# A helical minibinder against a HicA family toxin

An arginine, long, flexible and positively charged, projects from a strand of the target, a HicA family addiction module toxin from an Actinomycetes bacterium. From there the site extends over neighbouring strands and loops to a helix, and a 94-residue minibinder meets it with two helices of its own. All structures and binding effects described here are computed predictions, and experiments might show otherwise.

Target sequence: MVDPRFPSMKAKQLRRVIDRLGYVRARKGSGSHQTLKAPGRPTIVWAHHDGATLAPGLVHAVLCKQIGLDVEEALALLSKKGR

Starting binder: MNEKEKEEEEEQKELEEQKDLIYEKMSILQRMLQKFFERGDYSPEEEKIMDQIEKQYAELTEMLNSPFSLEEMKEVLSSAQEFVDKVTKEYFLQ

Folding the sequences together gives this model.
Amino acid sequence: MVDPRFPSMKAKQLRRVIDRLGYVRARKGSGSHQTLKAPGRPTIVWAHHDGATLAPGLVHAVLCKQIGLDVEEALALLSKKGR
Amino acid sequence: MNEKEKEEEEEQKELEEQKDLIYEKMSILQRMLQKFFERGDYSPEEEKIMDQIEKQYAELTEMLNSPFSLEEMKEVLSSAQEFVDKVTKEYFLQ
């Protein structure tokens, strides 16, 4: 179940949150997909252009299921987006 | 609870189960990429497999961001499982 406190947002906004967690491009793939890695965190795939709007369920999944943050930690990061 | 409400609850439960399976496959694909990175140097063939892993991950991500039918989700999940099994056998068990 998606926590209702998770917002939809533009991919660019979520990407800035991911970058603040230390994620950097691990390899240059053949397409628009990017593999990102960060020290001490799971590797993730980024497959969204900046203008895409991401549904709340996907925002929650990226931060909590794929990256593995606690819900409260994820929400705190989202409140600081663009900082 | 009437029959219409019962059917809607069963459909919603199945939809949520499919989404959980999508999250599971995405996690497996992430771990595969991590294993390739931990190995370090990798061949052009292995780079193609990593590209395919990224593509499969992106397809699963799209299922979460867009309205798809239950049947479409099951088809993508079946294809993803076949891909995961193939990569595991070729690169991680031998």
């Amino acid at each position: 179940m998606v926590d209702p406190r998770f917002p939809s947002m533009k991919a660019k906004q979520l990407r800035r949150v991911i970058d603040r967690l230390g994620y950097v491009r691990a390899r240059k793939g053949s397409g628009s997909h990017q593999t990102l890695k960060a020290p001490g965190r799971p590797t993730i795939v980024w497959a969204h252009h900046d203008g895409a709007t991401l549904a709340p369920g996907l925002v929650h999944a990226v931060l909590c299921k794929q990256i593995g943050l606690d819900v409260e930690e994820a929400l705190a990061l989202l409140s600081k987006k663009g900082r | 609870m009437n029959e219409k409400e019962k059917e809607e609850e069963e459909e919603q439960k199945e939809l949520e189960e499919q989404k959980d399976l999508i999250y599971e496959k995405m996690s497996i694909l992430q771990r595969m990429l991590q294993k390739f990175f931990e190995r370090g140097d990798y061949s052009p063939e292995e780079e193609k497999i990593m590209d395919q892993i990224e593509k499969q991950y992106a397809e699963l991500t799209e299922m979460l961001n867009s309205p798809f039918s239950l049947e479409e989700m099951k088809e993508v999940l079946s294809s993803a499982q076949e891909f995961v099994d193939k990569v595991t056998k070729e690169y991680f068990l031998q």

Each variant is made from the current lead, the best design up to that point, and compared with it.

## The target's helix and adjoining loop

With the replacement of binder tyrosine 23 to asparagine in place, predicted binding rises. The tyrosine, on the first helix, rests against target Ala61 and Lys65. Asparagine keeps the Lys65 contact and hydrogen-bonds to target Gln66, suggesting that a small amide suits this polar surface. The variant becomes the current lead.

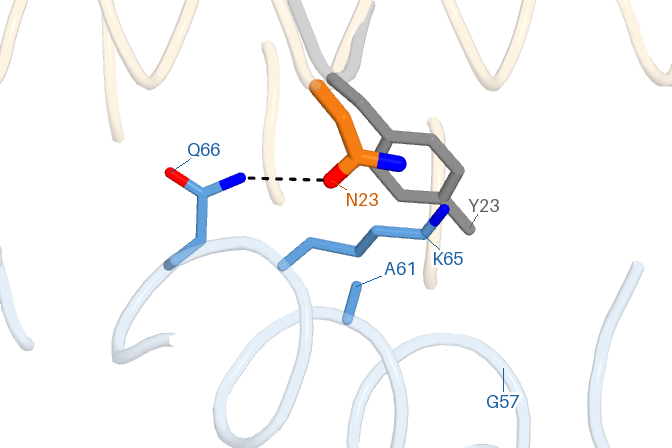
Tyrosine 23 to asparagine, with the old side chain gray, the new one orange, and target Ala61, Lys65 and Gln66 blue. Dashes in these pictures mark polar contacts in a single prediction; a bond that most other predictions lack is treated as absent in the text.

Asparagine 65 to threonine: modelled binding deteriorates, and the lead stands. From the second helix, the asparagine hydrogen-bonds to the backbone of target Thr53 and Ala55 and touches Leu54 and Leu58. The variant has no reliable pose, but threonine may be too short to reach that backbone.

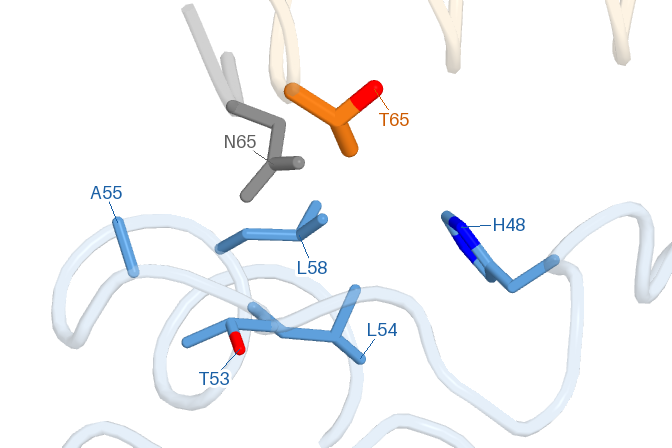
Asparagine 65 to threonine, near target Thr53, Leu54, Ala55 and Leu58.

## The strands and the periphery

The methionine 50 to glutamine variant looks like a wash in the prediction and is not kept. Both side chains lie against target Arg27 from the second helix, so similar length and flexibility may be enough.

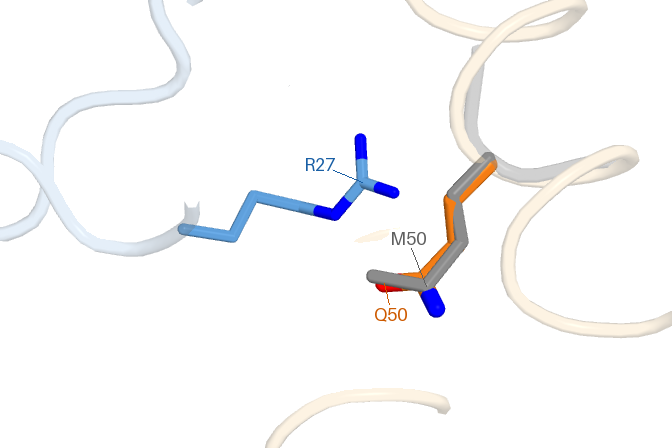
Methionine 50 to glutamine, beside target Arg27.

If the binder is changed from glutamate 16 to serine, it is expected to bind no differently. This first-helix glutamate only grazes target Met1, and serine makes no lasting contact, so little seems to be lost. Glutamate stays.

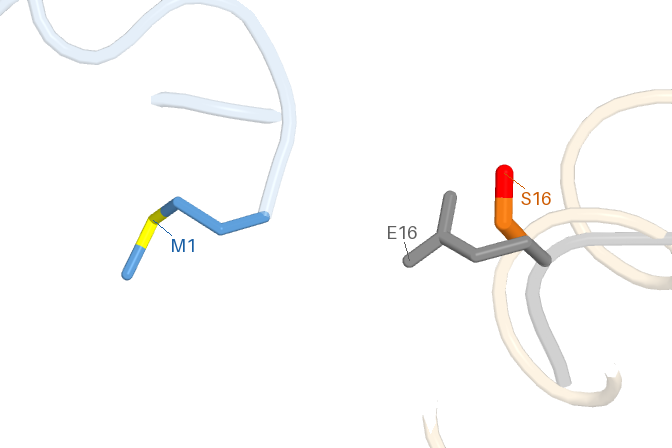
Glutamate 16 to serine, near target Met1.

With glutamate 54 to asparagine, computed binding falls steeply, and the replacement is dropped. This second-helix glutamate forms a salt bridge with target Arg27, hydrogen-bonds to Thr35 and leans on Val45. Asparagine yields no dependable pose; being shorter and uncharged, it probably cannot serve the same partners.

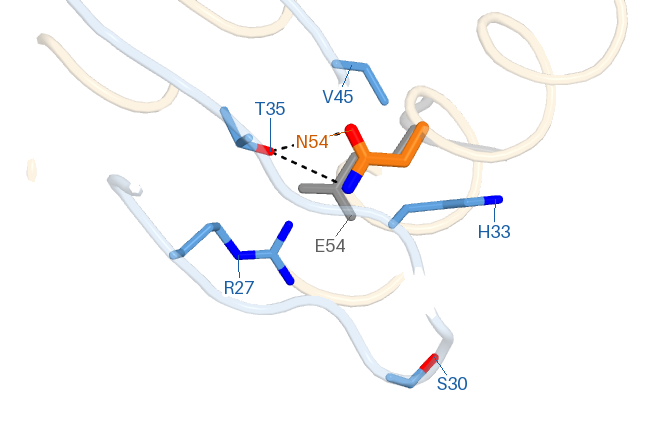
Glutamate 54 to asparagine, among target Arg27, His33, Thr35 and Val45.

Aspartate 51 to serine: predicted binding holds steady, and the lead is unchanged. A turn away from binder Glu54, the aspartate's salt bridge to target Arg27 becomes a hydrogen bond. Binder Gln30 loses its packing against target Thr43, while binder Glu47 gains a salt bridge to Arg27, which may compensate.

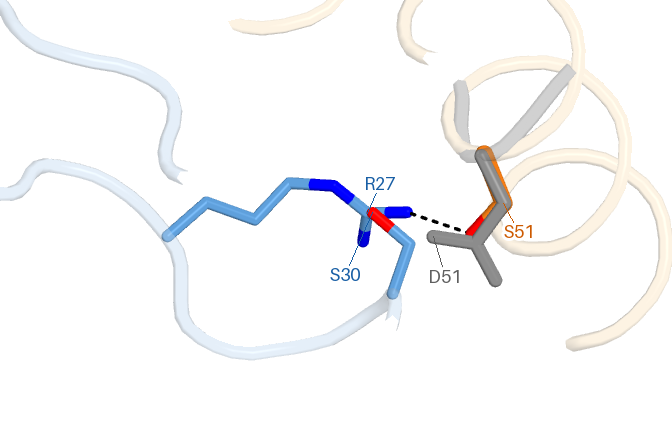
Aspartate 51 to serine, beside target Arg27 and Ser30.

## Between the target's strands and helix

The threonine 61 to glutamine variant looks like an improvement in the model. This second-helix position stays against target Leu58 and now also hydrogen-bonds to target His48. The longer side chain plausibly carries its amide to a partner beyond threonine's reach. The replacement is carried forward.

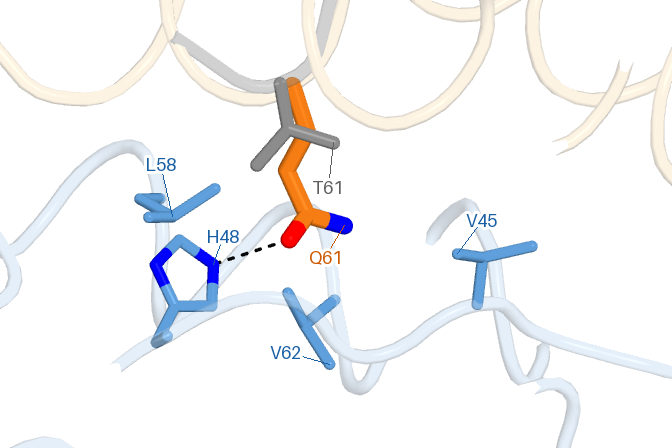
Threonine 61 to glutamine, near target His48 and Leu58.

Given both aspartate 51 to glutamate and tyrosine 57 to aspartate, the binder is expected to bind far worse, and neither is kept. In the lead, Asp51 pairs with target Arg27 and Tyr57 covers target Val45; the variant cannot be placed with confidence. Trading an aromatic ring for a charge beside valine is a plausible cause, but the two effects are not separated.

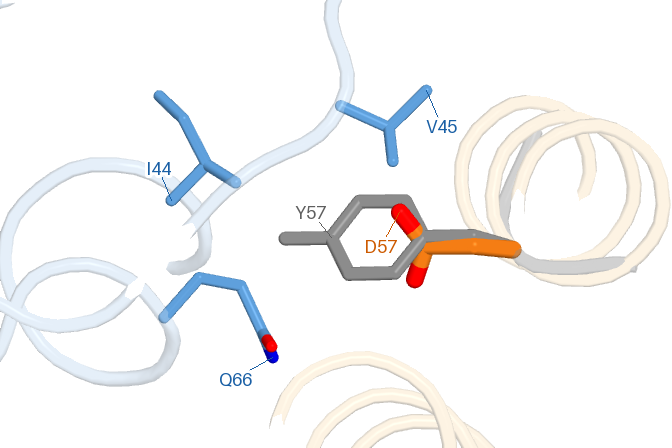
Tyrosine 57 to aspartate, with the variant laid onto the earlier design's pose, near target Ile44, Val45 and Gln66.

With asparagine 65 to alanine, predicted binding drops sharply, so asparagine remains. The hydrogen bonds to the backbone of target Thr53 and Ala55 vanish, leaving a faint contact with Leu58. Taken with the threonine result, this suggests that the loop favors an amide of suitable reach.

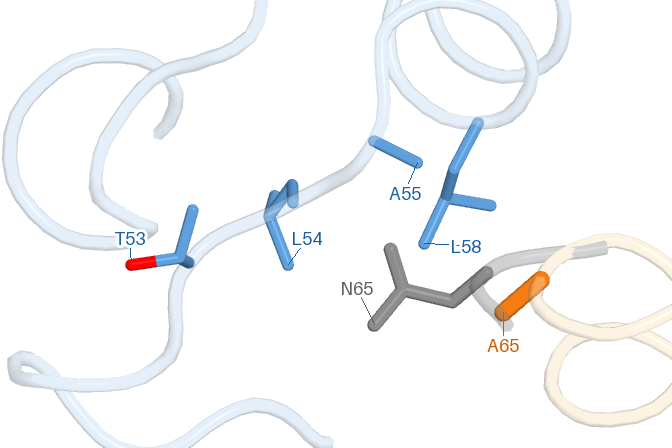
Asparagine 65 to alanine, beside target Thr53, Ala55 and Leu58.

## Around the turn between the binder's helices

Arginine 39 to alanine: computed binding is level with the current lead, which is retained. Neither residue, late in the first helix, engages the target consistently, which probably explains the indifference.

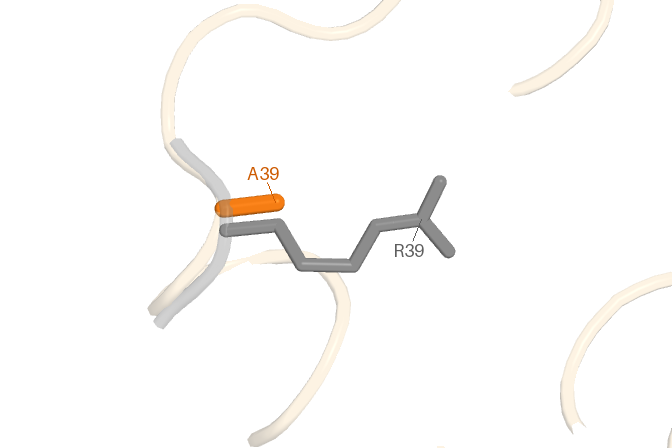
Arginine 39 to alanine, with no target residue close enough to be drawn.

The variant combining leucine 33 to methionine and glutamate 54 to leucine looks like a large step backward in the model and is discarded. The binder adopts a different pose. Position 33 leaves target Thr43 to skim Leu58, Ala61 and Gln66, while position 54 abandons target Arg27, His33, Thr35 and Val45 for Lys65. Loss of the carboxylate would fit the earlier result at 54, though methionine may contribute.

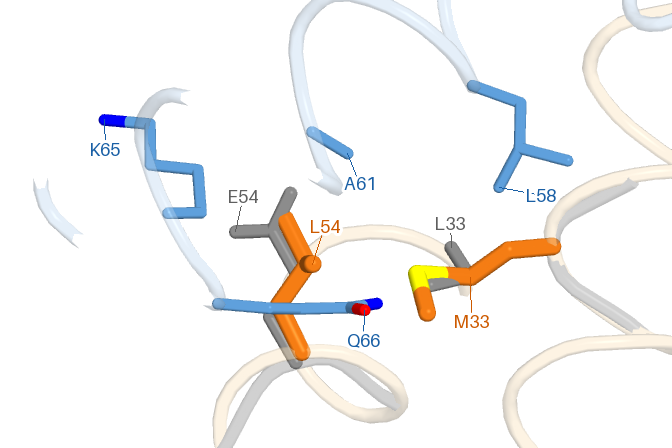
Glutamate 54 to leucine and leucine 33 to methionine, with the old binder laid onto the new pose, near target Leu58, Ala61, Lys65 and Gln66.

If the binder receives leucine 33 to valine alone, it is predicted to bind worse. Leucine sits against target Thr43, whereas the shorter valine only brushes Thr35 and Thr43. Looser packing seems to outweigh new packing between binder Gln61 and target His48. Leucine stays.

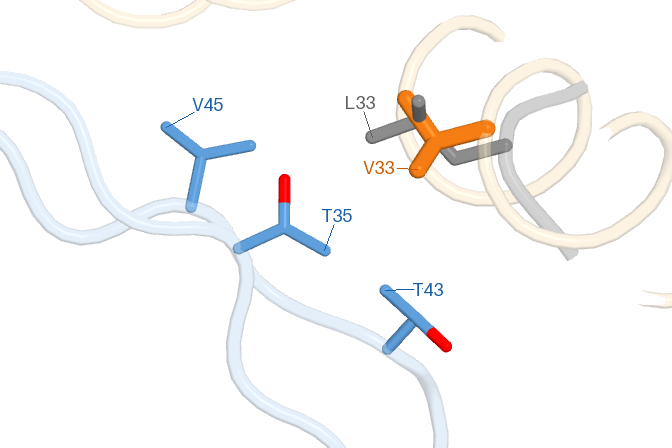
Leucine 33 to valine, near target Thr35, Thr43 and Val45.

With phenylalanine 36 to leucine and glutamate 47 to alanine in place, modelled binding rises, and both enter the current lead. Position 36, on the first helix, has no persistent target contact in either form. Position 47, on the second, keeps its hydrogen bond to target Arg27 through its own backbone. These contacts do not explain the gain, and neither replacement can be credited alone.

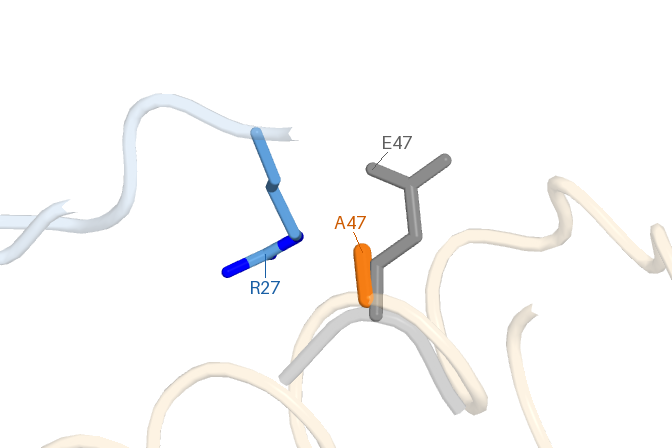
Glutamate 47 to alanine, beside target Arg27.

## The rim and outlying surface

Aspartate 20 to glutamate: predicted binding holds steady, and aspartate is kept. The longer side chain reaches from the first helix to form a salt bridge with target Lys65, where aspartate has no regular partner. Competition from water may leave such a pair with little net benefit.

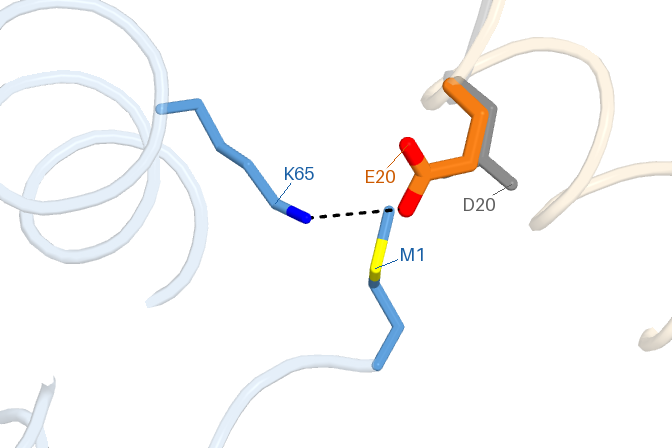
Aspartate 20 to glutamate, near target Met1 and Lys65.

The lysine 4 to glutamate variant looks neutral in the prediction and is not adopted. The charge reversal lies at the start of the first helix, where neither side chain settles against the target.

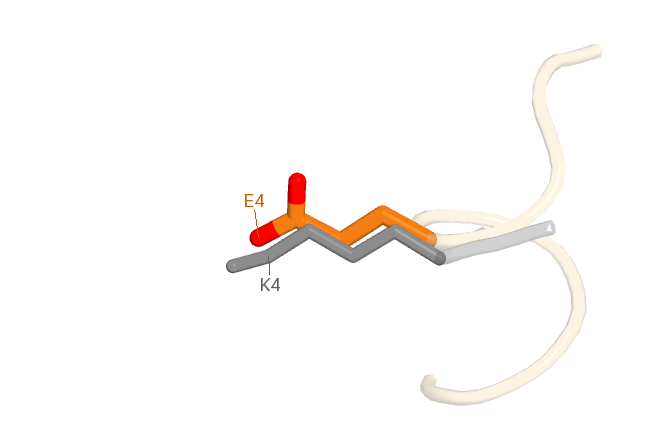
Lysine 4 to glutamate, with no target residue near enough to be shown.

If given glutamate 62 to tyrosine, the binder is expected to bind worse, so the lead stands. This second-helix glutamate lightly touches target His48, while tyrosine finds no stable partner. Elsewhere, binder Leu33, Glu54 and Tyr57 lose packing against target Thr43, His33 and Ile44, respectively. These losses may outweigh a hydrogen bond gained from binder Asn23 to target Gln66 and packing of binder Gln61 against His48.

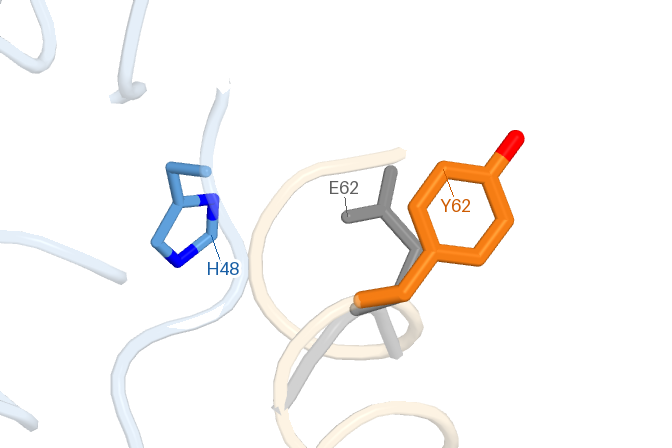
Glutamate 62 to tyrosine, near target His48.

## The whole interface

The best design carries tyrosine 23 to asparagine, phenylalanine 36 to leucine, glutamate 47 to alanine and threonine 61 to glutamine. It is predicted to bind far better than the starting binder, and its interface is modelled with confidence.

Final binder: MNEKEKEEEEEQKELEEQKDLINEKMSILQRMLQKLFERGDYSPEEAKIMDQIEKQYAELQEMLNSPFSLEEMKEVLSSAQEFVDKVTKEYFLQ

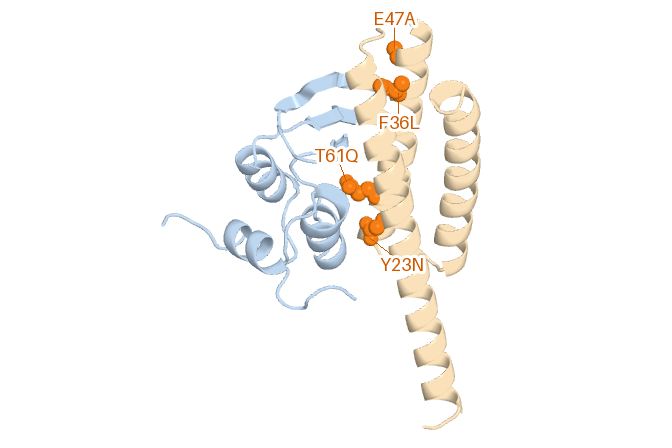
The final complex, with the target pale blue, the binder pale orange and side chains that differ from the start as orange spheres.

The predictions favor a binder anchored by glutamate at 54, facing target Arg27 and Thr35, and asparagine at 65, bonding to the target's loop backbone at Ala55. They prefer glutamine at 61, long enough to reach target His48, and asparagine over tyrosine at 23, although its hydrogen bond to target Gln66 is absent from the final model. Leucine at 36 and alanine at 47 are favored as a pair, for reasons that remain unclear.

Packing surrounds these polar contacts. Leucine at 33 fits target Thr43, and tyrosine at 57 covers target Ile44 and Val45, though its contribution is never isolated. Binder Gln30 and Phe37 also engage the target's strands in the models but are untested. Positions 4, 16, 20, 39, 50 and 51 tolerate the single replacements tried, without gain. The predictions argue against removing the carboxylate at 54 or the amide at 65, shortening the side chain at 33, placing tyrosine at 62 and, less certainly, exchanging the ring at 57 for a negative charge.